# Editing a nanobody against the syntrophin-1 PH domain

The target is the PH domain of syntrophin-1 from Caenorhabditis elegans.

Target sequence: QVRHMGWIAEQVSENGISMWKPKFMTLTNSEILFYEAVPQLKAEWAEPRLVRPLVATRVVQTSSRTAPVIKGLTDVISFRMRTGTQQGVRTHTIRVETHAELARWVRAVVIGGY

Starting nanobody, numbered sequentially along the chain: QVQLQESGGGLVQAGGSLRLSCAASGTLYPLYKFGWYRQAPGKEREFVAAITRAGDTNYADSVKGRFTISRDNAKNTVYLQMNSLKPEDTAVYYCAVHNMYIEDDDDGVYWGQGTQVTVSS

Predicted starting complex, target first:
Amino acid sequence: QVRHMGWIAEQVSENGISMWKPKFMTLTNSEILFYEAVPQLKAEWAEPRLVRPLVATRVVQTSSRTAPVIKGLTDVISFRMRTGTQQGVRTHTIRVETHAELARWVRAVVIGGY
Amino acid sequence: QVQLQESGGGLVQAGGSLRLSCAASGTLYPLYKFGWYRQAPGKEREFVAAITRAGDTNYADSVKGRFTISRDNAKNTVYLQMNSLKPEDTAVYYCAVHNMYIEDDDDGVYWGQGTQVTVSS
């Protein structure tokens, strides 16, 4: 069962360069799933780009700031979460559109993780 | 890169209505916000309205109840319906879009060229 899903921006590093990439993120009762687009077919839902265990995941930081360029348009709203994987701890830094969306993601991760 | 083209400005009598349009082209990522700003002669550019991709809206107090922002995601177009116009609404109106995927905190905002709205008494 899906607890929450939506578009997010995830900070990634490629060749030493940090950038933000769009991801469609889905949180189930047990897993965090990342897709590069909203799946349209059943087979696409079964093939996430990345899967993380929810039980090993914790929110470690939230932040909200207004970028200096434009009041009212440029709020930067983010959270950081850590998850355990076979290859060690991974940190995901995520931007969302609104404070309400931030609260929904944080609640969904906190309730499902530990 | 994003390009914005506004349309729909013009001259209207007080109490009248106008609908502004802003068409976006270029690379638009899924999480982006549109906004309308305005600048009257000799004044600072001020916020009018903004809308998220999800459709959540925010308005300046001076326009609440009179202006409505909306968007058509299929056309990458944002609209500003302006009703009950007053002479103090006279300004150049600018469309803006914020791209949340830019690394730099103060970048990722693209502006249109502006459209003149003149409200006569």
């Amino acid at each position: 069962q899906v607890r929450h899903m939506g578009w997010i921006a995830e900070q990634v590093s490629e060749n030493g360069i940090s950038m933000w990439k769009p991801k469609f993120m889905t949180l189930t009762n047990s897993e965090i799933l990342f897709y590069e687009a909203v799946p349209q077919l059943k087979a696409e839902w079964a093939e996430p780009r990345l899967v993380r265990p929810l039980v090993a995941t914790r929110v470690v930081q939230t932040s909200s700031r207004t970028a200096p360029v434009i009041k009212g348009l440029t709020d930067v709203i983010s959270f950081r979460m850590r998850t355990g994987t076979q290859q060690g701890v991974r940190t995901h830094t995520i931007r969302v559109e609104t404070h309400a969306e931030l609260a929904r993601w944080v609640r969904a991760v906190v309730i499902g993780g530990y | 890169q994003v390009q914005l083209q506004e349309s729909g400005g013009g001259l209207v009598q007080a109490g009248g209505s106008l609908r502004l349009s802003c068409a976006a082209s270029g690379t638009l990522y899924p999480l982006y916000k549109f906004g309308w700003y305005r600048q009257a002669p000799g004044k600072e550019r001020e916020f009018v309205a903004a809308i998220t991709r999800a459709g959540d809206t925010n308005y300046a107090d001076s326009v609440k109840g009179r202006f409505t922002i909306s968007r058509d995601n299929a056309k990458n177009t944002v609209y500003l319906q302006m009703n009950s116009l007053k002479p103090e609404d006279t300004a150049v109106y600018y469309c803006a879009v914020h791209n949340m995927y830019i690394e730099d905190d103060d970048d990722g905002v693209y502006w249109g060229q502006g459209t003149q709205v003149t409200v006569s008494s």

All structures and effects described here are computed predictions, and no binding was measured.

## Ile102Arg

What happens when arginine replaces isoleucine at position 102 in the nanobody's CDR3?

Result: Predicted affinity is essentially unchanged, so the starting design remains the parent. Both residues hydrogen-bond to target Arg95 through their backbone, which may explain why the side chain matters little.

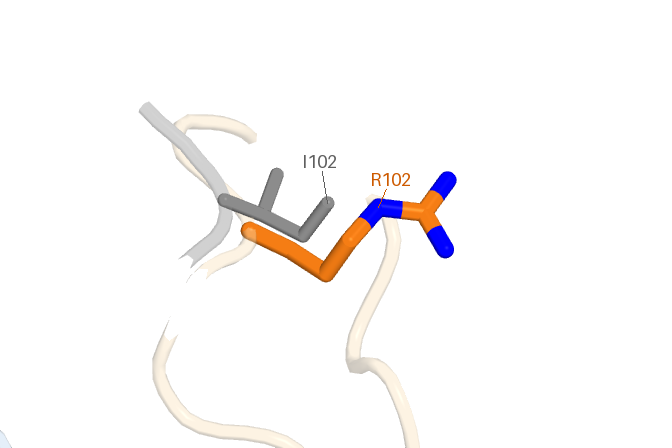
Ile102Arg, with the old side chain gray and the new one orange; target residues, blue in these close-ups, are too distant to appear here. In every panel, a dashed line is a polar contact in that particular model; only those that persist from model to model count as bonds in the text.

## Lys33Thr

How does a short threonine compare with the long, charged lysine in CDR1?

Result: Predicted affinity rises, and this candidate becomes the parent. Lys33 lay against target Leu73 and Glu97 and hydrogen-bonded to the latter's backbone, whereas Thr33 keeps only the Leu73 contact. Binder Ala50 now meets target Leu73, and binder Asn58 bonds to the backbone of target Gly72, although some contacts elsewhere disappear. The smaller side chain may let this target loop settle more comfortably.

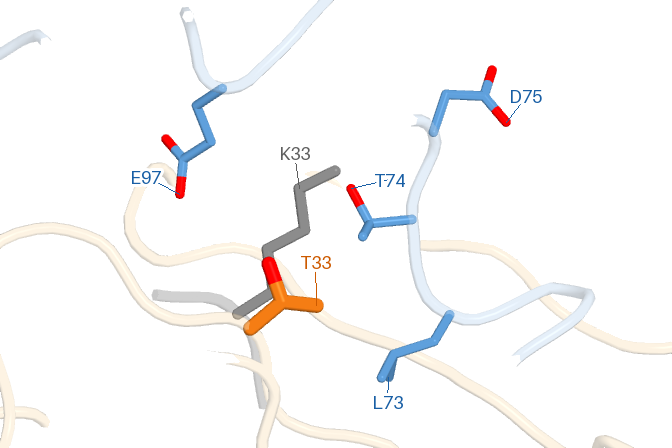
Lys33Thr beside target Leu73, Thr74, Asp75 and Glu97.

## Ile102Arg with Thr33 in place

Does arginine at CDR3 position 102 behave differently in the new parent?

Result: The edit is again predicted to be tolerated, without gain, and the parent stays. Ile102 only grazed target Trp20 and Arg95, while Arg102 makes a backbone hydrogen bond to Arg95. The loss of binder Asn58's bond to target Gly72 may offset this.

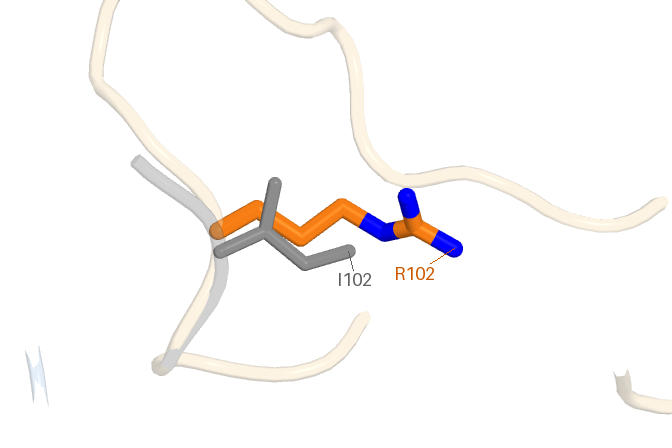
Ile102Arg, with no target residue near enough to draw.

## Ala54Tyr

What does an aromatic ring do in place of this CDR2 alanine?

Result: The edit is predicted to be severely damaging and is dropped. Ala54 made a backbone hydrogen bond to target Glu97. With tyrosine, no reliable pose emerges, so crowding of this close approach is only a possible cause.

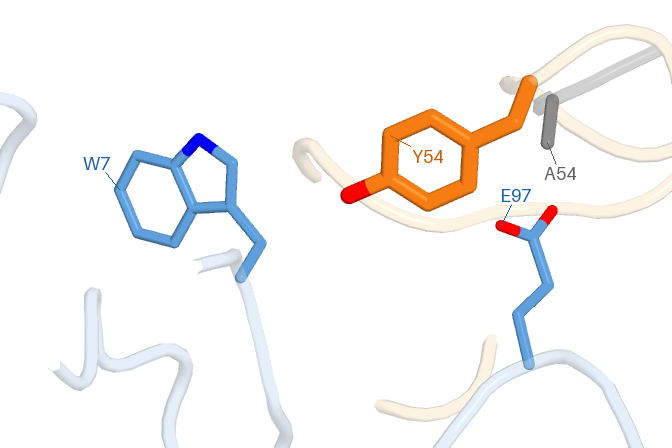
Ala54Tyr near target Trp7 and Glu97.

## His98Tyr

How does tyrosine fare in place of histidine early in CDR3?

Result: The edit is predicted to boost binding and is carried forward. His98 rested against target Ile70 and Leu73, and Tyr98 extends that contact to Thr74. Its larger ring plausibly covers this mostly nonpolar patch better. Binder Tyr29 also gains contact with target Pro22.

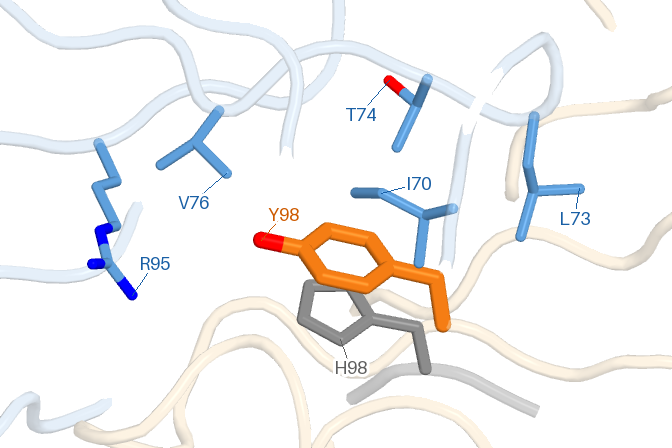
His98Tyr among target Ile70, Leu73, Thr74, Val76 and Arg95.

## Met100Arg

What follows from putting a positive charge at CDR3 position 100?

Result: Predicted affinity falls sharply, and the parent is retained. Met100 nestled against target Ile8, Ala9, Arg95 and Val96, with a backbone hydrogen bond to Arg95. The arginine candidate has no trustworthy pose. A charge may be poorly suited to a partly hydrophobic site that already contains an arginine.

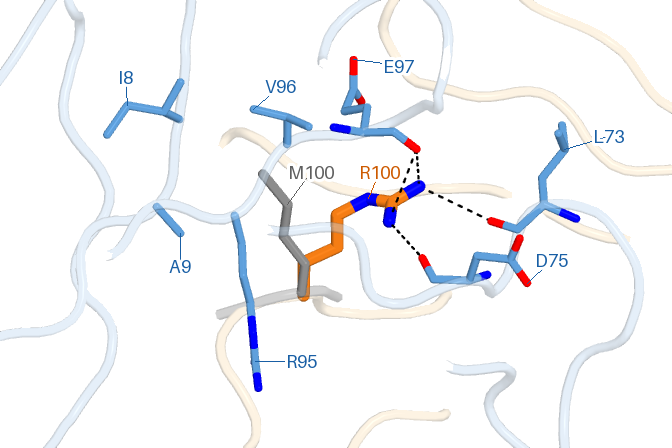
Met100Arg with target Ile8, Ala9, Leu73, Asp75, Arg95, Val96 and Glu97.

## Glu103Tyr

What changes when this CDR3 glutamate becomes aromatic?

Result: Predicted affinity holds about level, so the edit is not kept. Glu103 touched and hydrogen-bonded to target Trp20. Tyr103 instead lies against target Ala67, Val69 and Val76 and bonds through its backbone to Arg95, a link that binder Ile102 loses. The loop appears to trade one set of contacts for a comparable one.

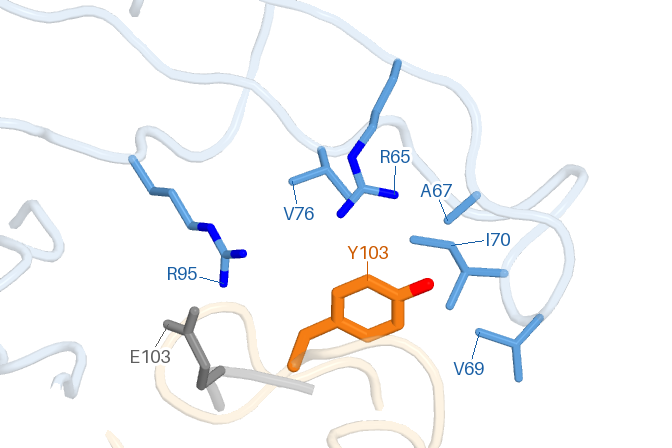
Glu103Tyr, with the old binder overlaid on the new pose, near target Arg65, Ala67, Val69, Ile70, Val76 and Arg95.

## Met100Leu

How does branched leucine compare with flexible methionine in CDR3?

Result: This candidate is inferior by the score and is set aside. Leu100 keeps the backbone bond to target Arg95 and touches Arg95, Val96 and Glu97, but loses Ile8 and Ala9. Together with the arginine outcome, this suggests that the site favors a side chain that is both nonpolar and slender.

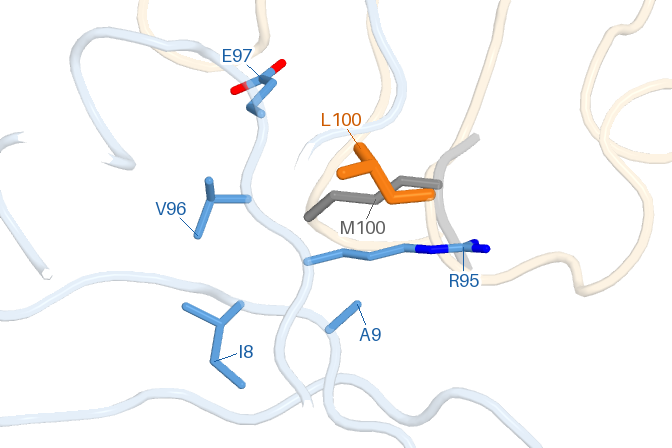
Met100Leu beside target Ile8, Ala9, Arg95, Val96 and Glu97.

## Thr52Ser

What is the effect of removing a methyl group in CDR2?

Result: Predicted affinity increases, making this candidate the parent. Ser52 touches target Glu97 just as Thr52 did, and the gains appear nearby. Binder Thr33 now contacts and hydrogen-bonds to Glu97, while binder Asp56 bonds to target Thr98. Trimming the methyl may give these polar groups room to align.

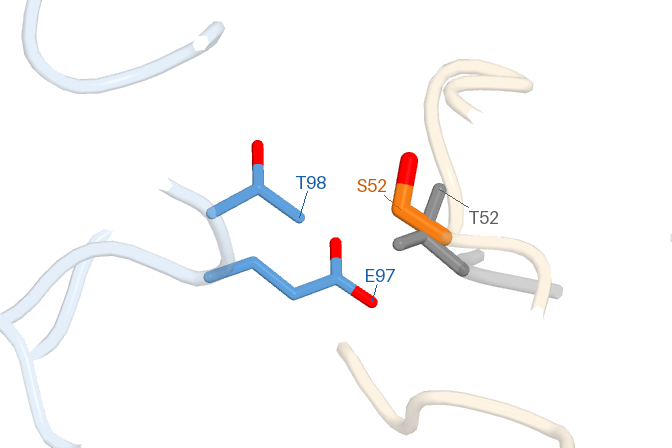
Thr52Ser next to target Glu97 and Thr98.

## Thr33Ser

And what does the same trim do in CDR1?

Result: The edit is predicted to diminish binding, so Thr33 stays. Ser33 preserves the hydrogen bond to target Glu97 but gives up threonine's packing against Leu73 and Glu97. Here the methyl seems to fill useful space.

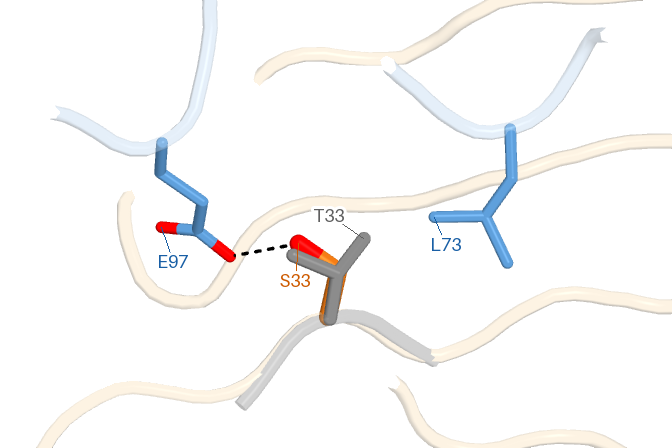
Thr33Ser with target Leu73 and Glu97.

## Tyr29Phe

How much does the hydroxyl of this CDR1 tyrosine matter?

Result: Predicted affinity drops steeply, and the edit is discarded. Tyr29 leaned on target Pro22, whereas Phe29 makes no consistent target contact, and binder Thr33 stops packing against target Glu97. The contacts do not explain so large an effect, since the Glu103Tyr candidate also lost the Pro22 contact without penalty.

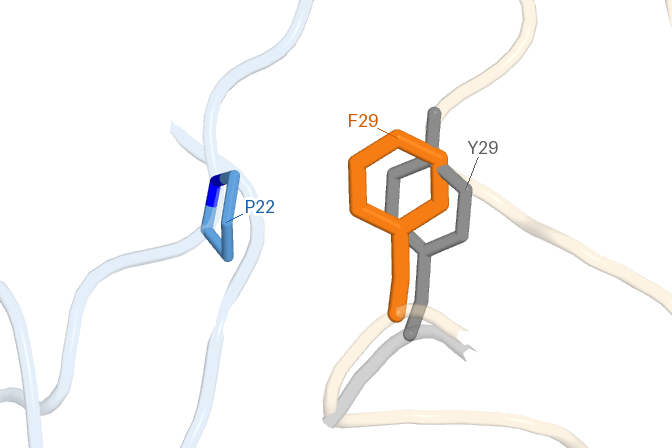
Tyr29Phe near target Pro22.

## Thr33His

How does a polar ring perform at CDR1 position 33?

Result: By the score, this candidate is far inferior, and the parent stands. His33 touches target Thr74 as well as Leu73 and Glu97, and replaces threonine's hydrogen bond with bonds to the backbone of Leu73 and Glu97. However, binder Met100 and Tyr101 both lose target Ile8. The bulkier ring may gain its local contacts by displacing CDR3.

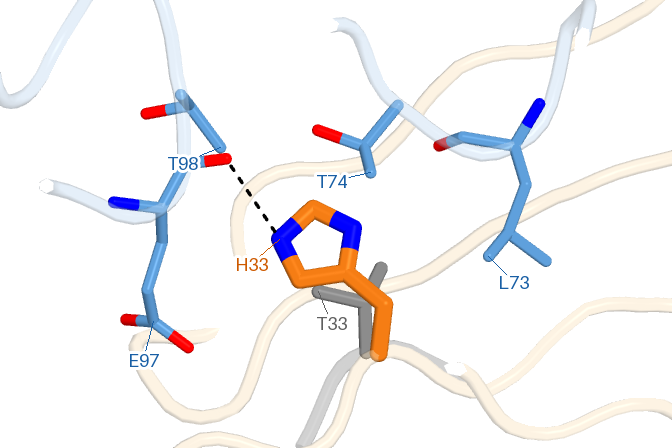
Thr33His among target Leu73, Thr74, Glu97 and Thr98.

## Val109Ile

What does an extra carbon do near the end of CDR3?

Result: The edit is predicted to be advantageous and joins the parent. Val109 touched target Val69, and Ile109 reaches Ile70 too, probably giving a fuller hydrophobic fit. Binder Leu31 also picks up contact with target Glu97.

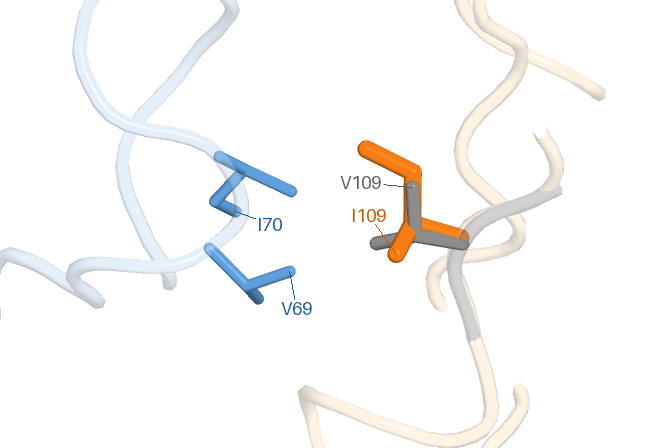
Val109Ile beside target Val69 and Ile70.

## Gly35Phe

What happens when the glycine at the end of CDR1 gains a large side chain?

Result: Predicted affinity decreases greatly, so glycine is kept. Gly35 only brushed target Leu73. Phe35 reaches target Thr74, but binder Thr33 loses its packing against Leu73 and Glu97. The ring may occupy space that the target loop needs.

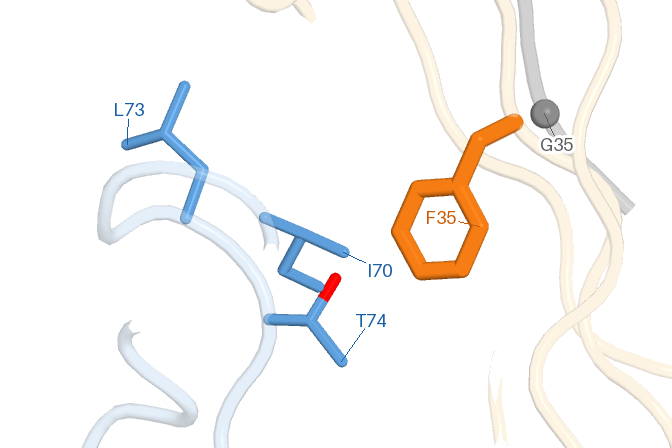
Gly35Phe with target Ile70, Leu73 and Thr74.

## Thr33Ile

How does a branched side chain without a hydroxyl fare at CDR1 position 33?

Result: Predicted affinity falls, leaving the parent unchanged. Ile33 adds target Thr74 to the Leu73 and Glu97 contacts but cannot make threonine's hydrogen bond to Glu97. Binder Met100 also loses target Ile8. Across lysine, serine, histidine and isoleucine, the comparisons suggest that threonine best balances small size, packing and polarity.

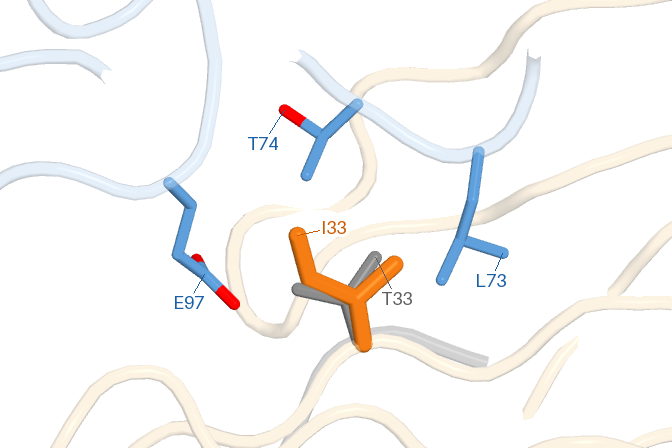
Thr33Ile near target Leu73, Thr74 and Glu97.

## Asn58Tyr

What comes of exchanging this CDR2 amide for an aromatic ring?

Result: The edit is predicted to diminish binding substantially and is not adopted. Asn58 hydrogen-bonded to the backbone of target Gly72, while Tyr58 merely skims target Thr98 and Ala100. Tyrosine is probably too long to make the same bond, and it offers little packing in return.

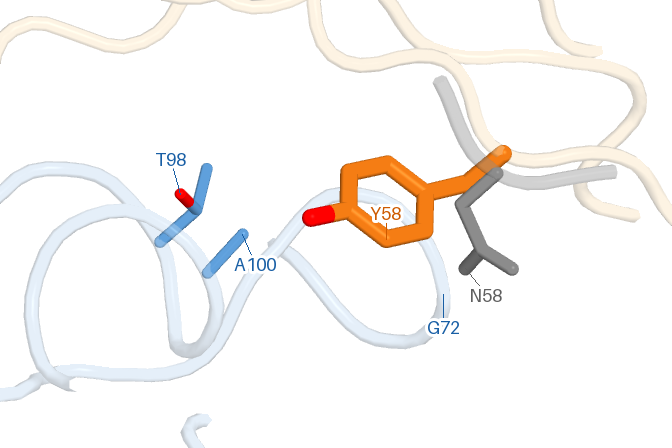
Asn58Tyr with target Gly72, Thr98 and Ala100.

## The final design

The best design carries Lys33Thr, Thr52Ser, His98Tyr and Val109Ile. It is far superior to the start by the score, and its interface is predicted with confidence.

Final sequence: QVQLQESGGGLVQAGGSLRLSCAASGTLYPLYTFGWYRQAPGKEREFVAAISRAGDTNYADSVKGRFTISRDNAKNTVYLQMNSLKPEDTAVYYCAVYNMYIEDDDDGIYWGQGTQVTVSS

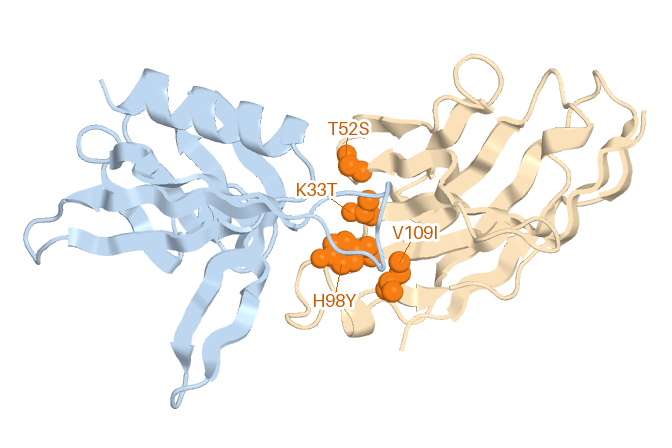
The final complex, with the target pale blue, the binder pale orange and the side chains that differ from the start as orange spheres.

## What this target wants from a binder

The predictions favor nonpolar cover for the target loop from Val69 to Thr74, supplied by binder Tyr98 and Ile109 along with Tyr37, Phe47 and Ala50. The loop's backbone suits hydrogen-bonding side chains: binder Tyr37 pairs with target Lys71, and binder Asn58 with target Gly72.

Around target Glu97, they favor small hydroxyl-bearing residues, with threonine at binder position 33 and serine at 52. Nearby, binder Asp56 bonds to target Thr98 and forms a salt bridge with target Arg104.

Against target Ile8, Arg95 and Val96, flexible Met100 is the preferred binder residue. Binder Tyr29, Pro30, Leu31 and Tyr101 cover the adjoining surface around target Trp7 and Pro22, and Tyr29 is best left with its hydroxyl.

Binder positions 102 and 103 tolerate the edits tried. The predictions argue against bulky rings at binder positions 33, 35, 54 and 58, and against arginine or leucine at 100. Extra contacts at an edited residue can be a poor trade when its neighbors lose theirs.